# Shaping a nanobody against the PHD finger protein ALFIN-LIKE

A tryptophan on a strand is the most distinctive residue of this site on ALFIN-LIKE, a PHD finger protein of flowering plants. Nearby lie a helix bearing acidic side chains and a leucine, and loops with further charged residues.

Target sequence: MASVSSSPRTVEEIFKDYSSRRGGIVRALTDDVDEFYGLCDPEKDNLCLYGHSNETWEVSLPAEEVPPELPEPALGINFARDGMTRSDWLSLIAVHSDCWLLSVAFYLGGISFLGHAFSDCF

Starting nanobody (VHH): QVQLVESGGGLVQAGGSLRLACIASGRPDTIYATAWFRQAPGKEREFVAAINLINDSTYYGESVKGRFTISRDNAKNTVYLQMNRLKPEDTAVYFCAATRPGGGSYDDPDQYKFWGQGTQVTVSS

This is the structural model for those sequences.
């Protein structure tokens, strides 16, 4: 991680990144919710919901072979899907996603100032 | 890794039909959408059709709407493009592309992670 400390971001850049990723997640949980719900098959392995910095979203397996560039979101969101109402499940995912969005913002802020991550507290 | 292989291209007379296939291998369980693009010589790559593999929604470029149909066969990990009433202007290399993140445009080639090598379709007058 020797080069990480040399990639500073301003507060404005971190906020824009946060807002864009949140926009993607909000689309998954609202306008695209039927697609999101269907992707989160309880019979599949650990699935995660990501928001991307271009206002899109993605459901995928967590990264395993390369160090992740960012903190990982909540694992296995699909396992609880059919064990609760759709509304309760979506609310749970929204809470997990809010936590993940903050962890990414802190991680990017840590890289900018200290080159350290405060990821395990979030 | 996902690998995509196109087949079914060839020479056909105007008014004829062809069916293209896009066969996915490697990690087909990671493909959520498949699209067809085409590129004629000297032109930019053009969106043809896309299918969302979760809900079966389909999308078509204006120049092919009503003539082309995109469909899939889950058992074979294959997406098809049925091309009817072909015109000489449909002549192009046809590419399949896969994995579009949610919220992105189906007609934007930059939204697709994996691409086949393409199959030539030639429509003679």

Residues are numbered sequentially along each chain, without an antibody numbering scheme. All structures and binding outcomes here are computed predictions, and none has been measured. Each candidate carries swaps made in the best design so far, the parent, and is compared with it. The first parent has no reliably predicted position on the target.

## 1. p.Ile54Trp + p.Gly104Leu

This candidate ranks worse than the parent. Both swaps add hydrophobic bulk, one in CDR2 and one in CDR3. Neither design docks convincingly, so contacts cannot explain the loss.

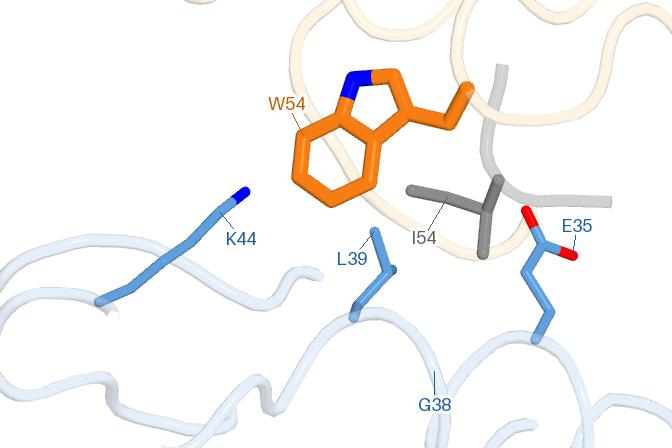
The p.Ile54Trp swap near target Glu35, Gly38, Leu39 and Lys44, with the old side chain gray, the new one orange and target residues blue. The close-ups each come from a single predicted structure, whose polar contacts are dashed; the text counts only contacts that most of the models share.

## 2. p.Gly103Ile

The swap is predicted to be deleterious. A branched side chain restricts the backbone shapes open to glycine, which may matter in CDR3, but there is no dependable model of the complex to confirm this.

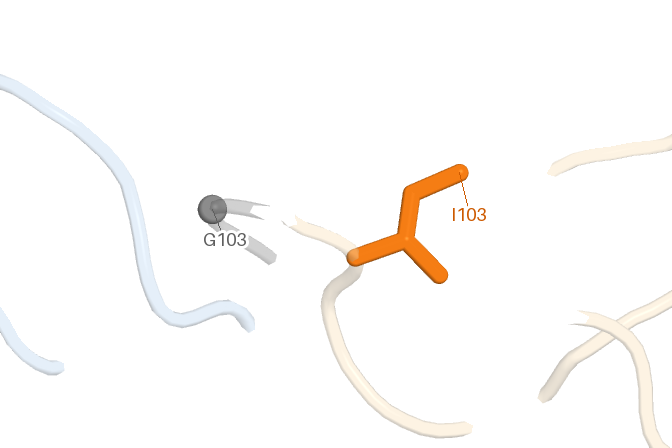
The p.Gly103Ile swap, with the old binder overlaid on the new pose and no target residue close enough to draw.

## 3. p.Tyr32Val + p.Gly103Met

Together these swaps rank worse. CDR1 loses an aromatic ring while CDR3 gains a long side chain. Docking remains uncertain, and their effects cannot be separated.

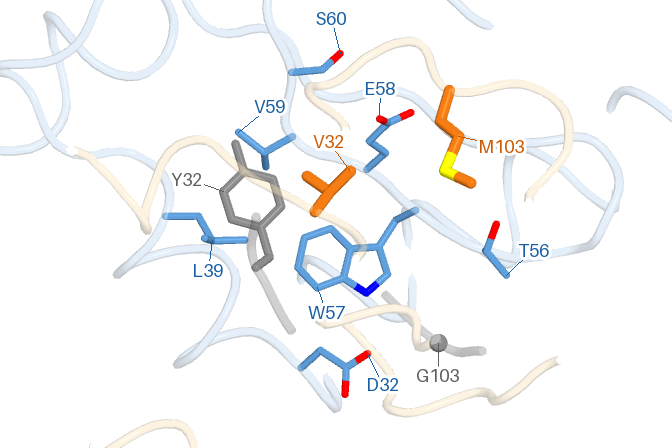
The p.Tyr32Val + p.Gly103Met swaps with target Asp32, Leu39 and Thr56 through Ser60.

## 4. p.Ile54Ala

Here the swap is predicted to be neutral. Trimming this CDR2 side chain to a methyl group leaves the binder without a settled position, so little is learned about its role. The parent stays.

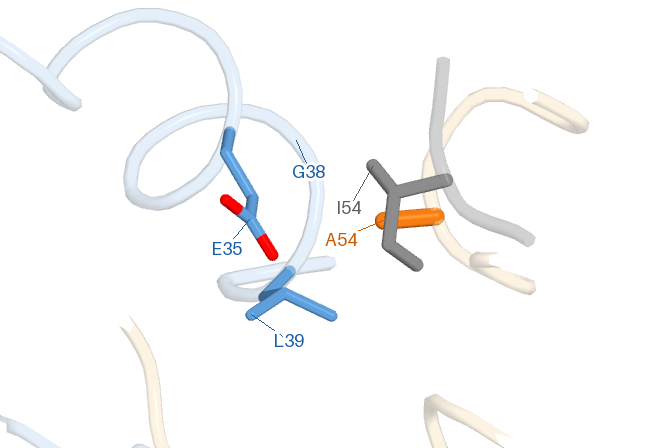
The p.Ile54Ala swap beside target Glu35, Gly38 and Leu39.

## 5. p.Ile54Leu + p.Gly102Leu

The pair is predicted to be damaging. The CDR2 swap only moves a branch point, whereas the CDR3 swap adds a whole side chain. With no trustworthy contacts, neither can be singled out.

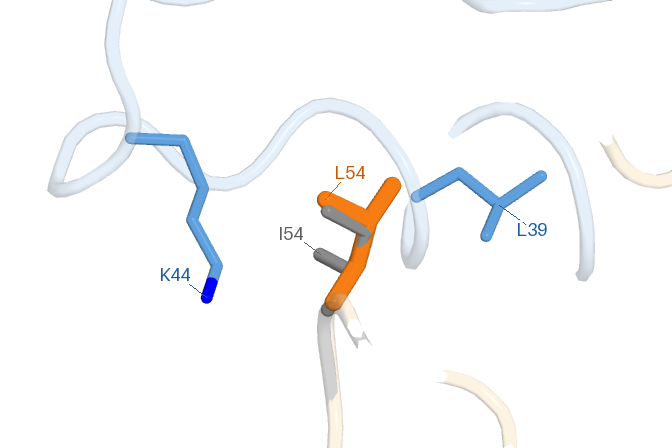
The p.Ile54Leu swap near target Leu39 and Lys44, with the old binder overlaid on the new pose.

## 6. p.Gly104Pro

Proline at this position ranks worse. It stiffens the CDR3 backbone and removes an amide hydrogen. Either could be costly, but the docking is again too uncertain to say.

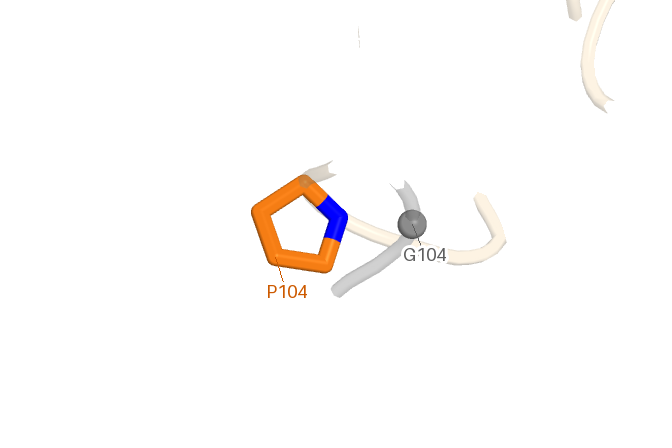
The p.Gly104Pro swap, with the old binder overlaid on the new pose and no target residue within drawing distance.

## 7. p.Asn55Ile + p.Asp108Arg

This candidate ranks better and becomes the parent. The binder now takes a defined position, with Ile55 in CDR2 resting against Asp34 and Glu35 of the target helix. Although these residues end in charges, their carbon stems offer a surface for a nonpolar side chain.

Arg108 in CDR3 makes no consistent target contact, though reversing its charge might suit an acidic site from a distance. Either swap could account for the gain, and both are carried forward.

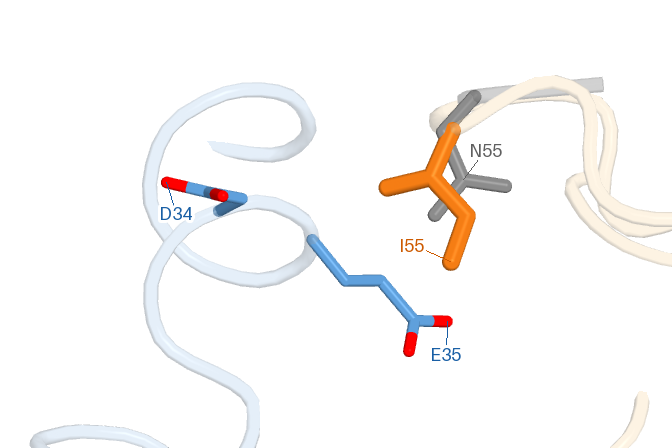
The p.Asn55Ile swap beside target Asp34 and Glu35.

## 8. p.Arg100Gly + p.Gly103Ile

These CDR3 swaps are predicted to be strongly deleterious. In the parent, Arg100 forms a salt bridge with target Glu35, and the backbone of Gly103 hydrogen-bonds to target Arg27. The candidate has no reliable docking. Removing the positive charge and crowding the backbone contact are both plausible causes, and p.Gly103Ile has already ranked worse alone.

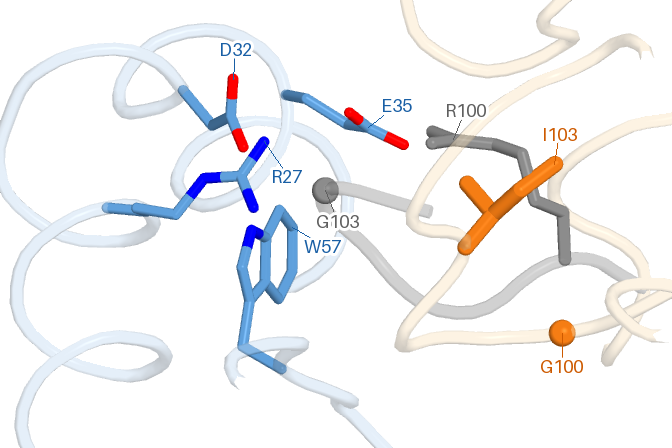
The p.Arg100Gly + p.Gly103Ile swaps overlaid on the parent's pose, with target Arg27, Asp32, Glu35 and Trp57.

## 9. p.Asp29Tyr + p.Gly102Met

The candidate ranks far worse. The parent's Asp29, in CDR1, makes a backbone hydrogen bond to target Lys44, and Gly102 bonds backbone to backbone with target Trp57. After the swaps, the binder's placement becomes uncertain. Such close approach to a strand may leave no room for methionine, though losing a negative charge near lysine could also contribute.

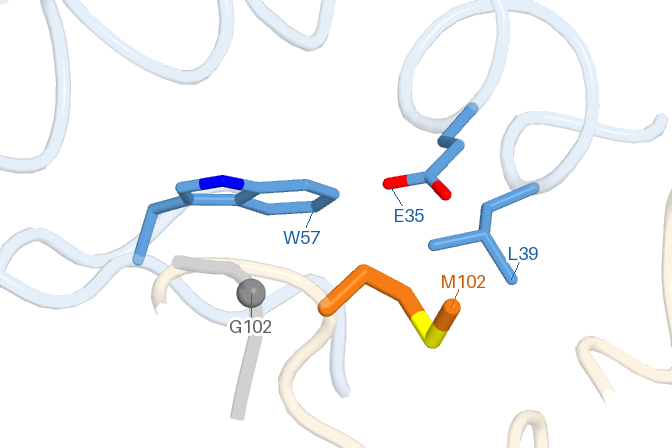
The p.Gly102Met swap with target Glu35, Leu39 and Trp57.

## 10. p.Arg27Ser + p.Gly103Ser

A strongly damaging effect is predicted for this pair. The binder's Arg27, in CDR1, only grazes target Leu61 in the parent, while Gly103 holds its backbone bond to the target's Arg27. With both serines, no convincing complex emerges. Even a small side chain may be too much at position 103, but the CDR1 swap also removes a positive charge.

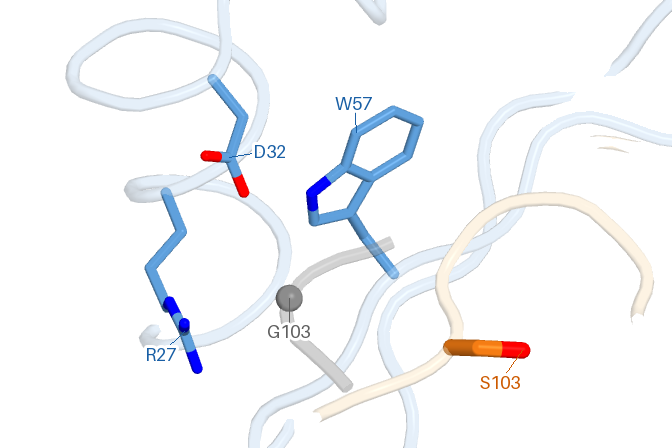
The p.Gly103Ser swap overlaid on the parent's pose, with target Arg27, Asp32 and Trp57.

## 11. p.Pro101Leu

This swap is predicted to be beneficial and is kept in the new parent. Pro101 in CDR3 lies against target Thr56, whereas Leu101 lies against Glu58, further along the strand. Leucine's longer reach and freer backbone may let the loop settle more comfortably.

The effect spreads. Binder Tyr32 leaves target Leu39, packs against Glu35 and Trp57, and hydrogen-bonds to Glu35. Binder Asn52 loses its own bond to Glu35, and Ile55 loses contact with Asp34. One swap can thus rearrange all three binding loops' contacts.

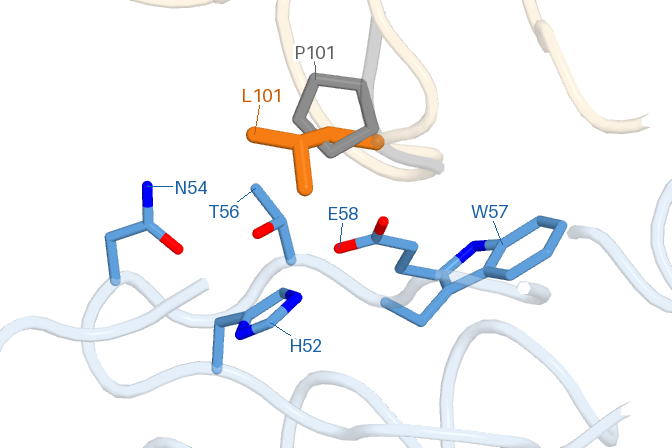
The p.Pro101Leu swap with target His52, Asn54, Thr56, Trp57 and Glu58.

## 12. p.Tyr32Val + p.Gly104Gln

This combination ranks far worse. Val32 touches target Glu35 and Leu39 but lacks tyrosine's hydrogen bond and its contact with Trp57, perhaps because valine is too short. Gln104 merely brushes target Arg27 and Thr56, adding little to glycine's faint contact with Thr56.

Binder Asn52 regains its bond to Glu35, and Arg100 forms a salt bridge with target Glu58. These do not offset the loss, to which either swap may contribute.

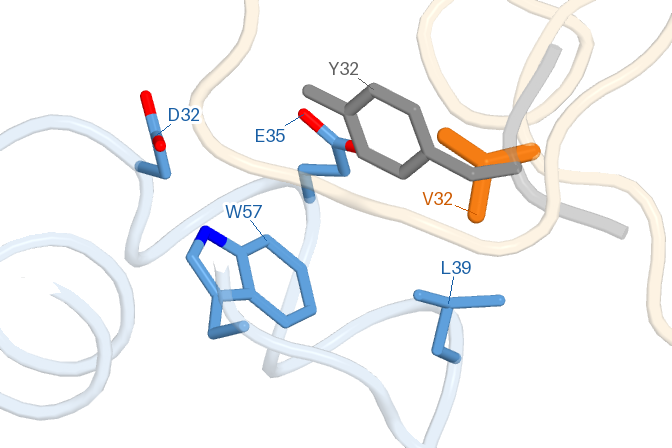
The p.Tyr32Val swap among target Asp32, Glu35, Leu39 and Trp57.

## 13. p.Tyr32Leu + p.Leu53Trp

The pair is predicted to be strongly advantageous, and both swaps pass into the new parent. Leu32 gives up tyrosine's hydrogen bond but packs against target Glu35, Leu39 and Trp57 at once. It appears long enough to reach the tryptophan, unlike valine, and compact enough to nestle against Leu39.

Binder Asn52 again bonds to Glu35, and Thr30 gains contact with target Leu47. Position 53 in CDR2 has no stable target contact as either leucine or tryptophan. The contacts therefore point to Leu32, although an indirect contribution from Trp53 cannot be excluded.

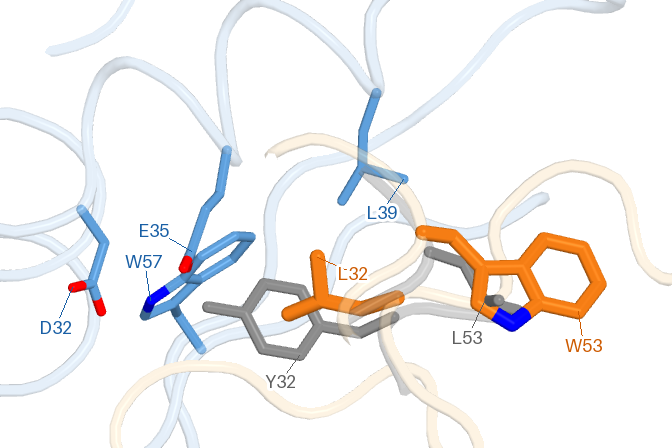
The p.Tyr32Leu + p.Leu53Trp swaps with target Asp32, Glu35, Leu39 and Trp57.

## 14. p.Leu32Tyr + p.Leu101Ser

These swaps rank far worse. Tyr32 recovers its hydrogen bond to target Glu35 but loses Leu39. Ser101 only skims target His52, Thr56, Trp57 and Glu58, where leucine packs against Glu58. Binder Thr30 also loses its packing with target Leu47 and Val59, and its bond to the Val59 backbone.

The salt bridge between binder Arg100 and Glu58 reappears, again in a poorer candidate. Close packing seems to matter more here than these added polar bonds.

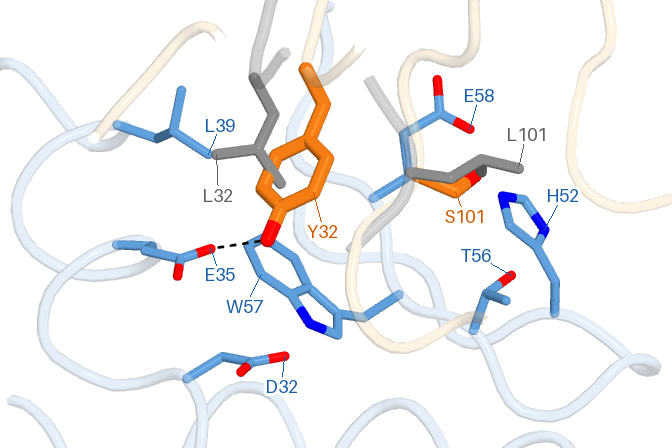
The p.Leu32Tyr + p.Leu101Ser swaps with target Asp32, Glu35, Leu39, His52 and Thr56 through Glu58.

## 15. p.Leu101Val + p.Gly102Asp

The prediction for this pair is strongly deleterious. The parent's Leu101 packs against target Glu58 and its Gly102 bonds to the Trp57 backbone, but the candidate cannot be placed with confidence. Valine shortens the first contact, while aspartate brings bulk and negative charge to an already acidic site. Either may be responsible.

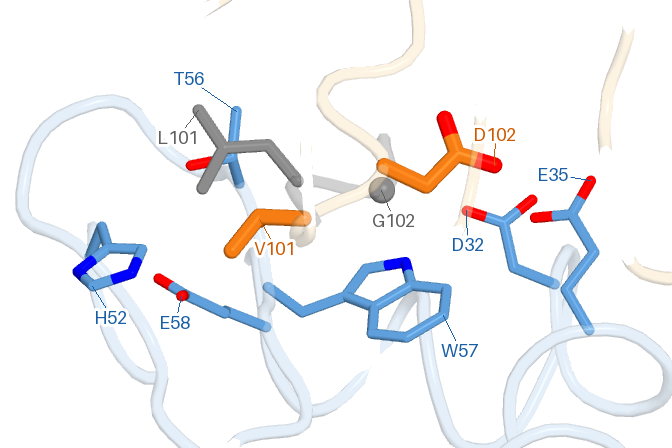
The p.Leu101Val + p.Gly102Asp swaps overlaid on the parent's pose, with target Asp32, Glu35, His52 and Thr56 through Glu58.

## 16. p.Gly102Ala

This single swap ranks far worse. One added methyl group, at the residue that bonds to the target Trp57 backbone, is enough to leave the docking unreliable. The position probably needs glycine's small size or its unusual backbone angles. This fits the poorer candidates carrying leucine, methionine or aspartate here.

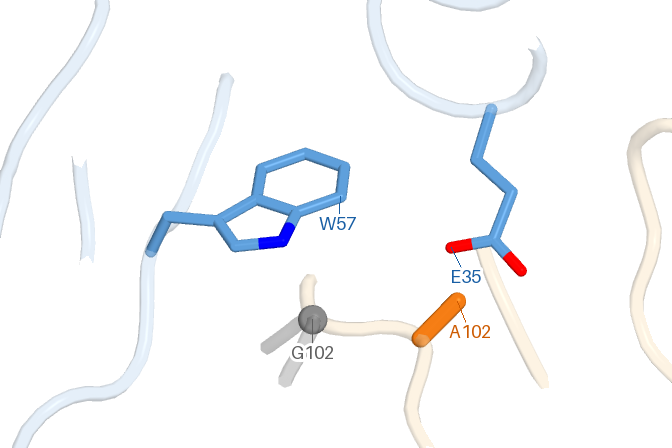
The p.Gly102Ala swap overlaid on the parent's pose, with target Glu35 and Trp57.

## The final design and what the target wants

Candidate 13 is the best overall. It carries p.Tyr32Leu + p.Leu53Trp + p.Asn55Ile + p.Pro101Leu + p.Asp108Arg, ranks far better than the start, and has a confidently predicted interface.

Final nanobody: QVQLVESGGGLVQAGGSLRLACIASGRPDTILATAWFRQAPGKEREFVAAINWIIDSTYYGESVKGRFTISRDNAKNTVYLQMNRLKPEDTAVYFCAATRLGGGSYDRPDQYKFWGQGTQVTVSS

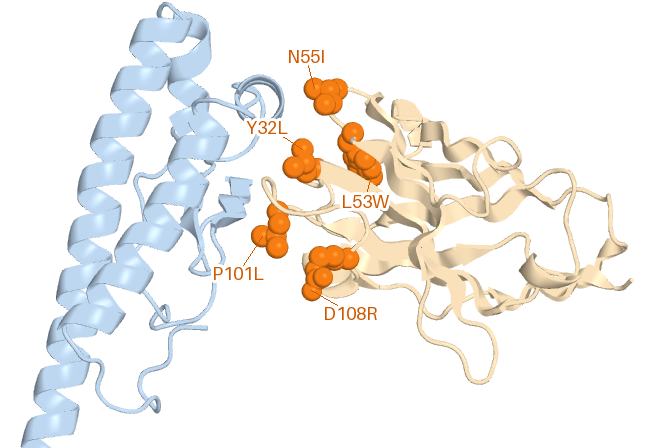
The whole final complex, with the target pale blue, the binder pale orange and side chains that differ from the start shown as orange spheres.

The predictions favor aliphatic side chains against this site, even beside its acidic residues. Binder position 32 suits leucine, which spans target Glu35, Leu39 and Trp57. Position 101 also suits leucine, lying with Arg100 against target Glu58. In CDR2, Ile54 covers target Glu35, Gly38 and Leu39, while Ile55 packs against Glu35 and Asn52 hydrogen-bonds to it.

CDR1 extends the modelled interface. Binder Arg27 forms a salt bridge with target Asp45, and Asp29 rests against Lys44. Thr30 packs against target Leu47 and Val59 and bonds to the Val59 backbone.

The predictions also favor keeping the CDR3 glycines. Gly102 pairs with the Trp57 backbone, and the Gly103 backbone bonds to target Arg27 and Asp32. Every candidate replacing glycine at 102, 103 or 104 ranks worse, with the clearest evidence at 102. Avoid side chains at these positions, and be wary of shortening either leucine or trading close packing for an extra polar bond.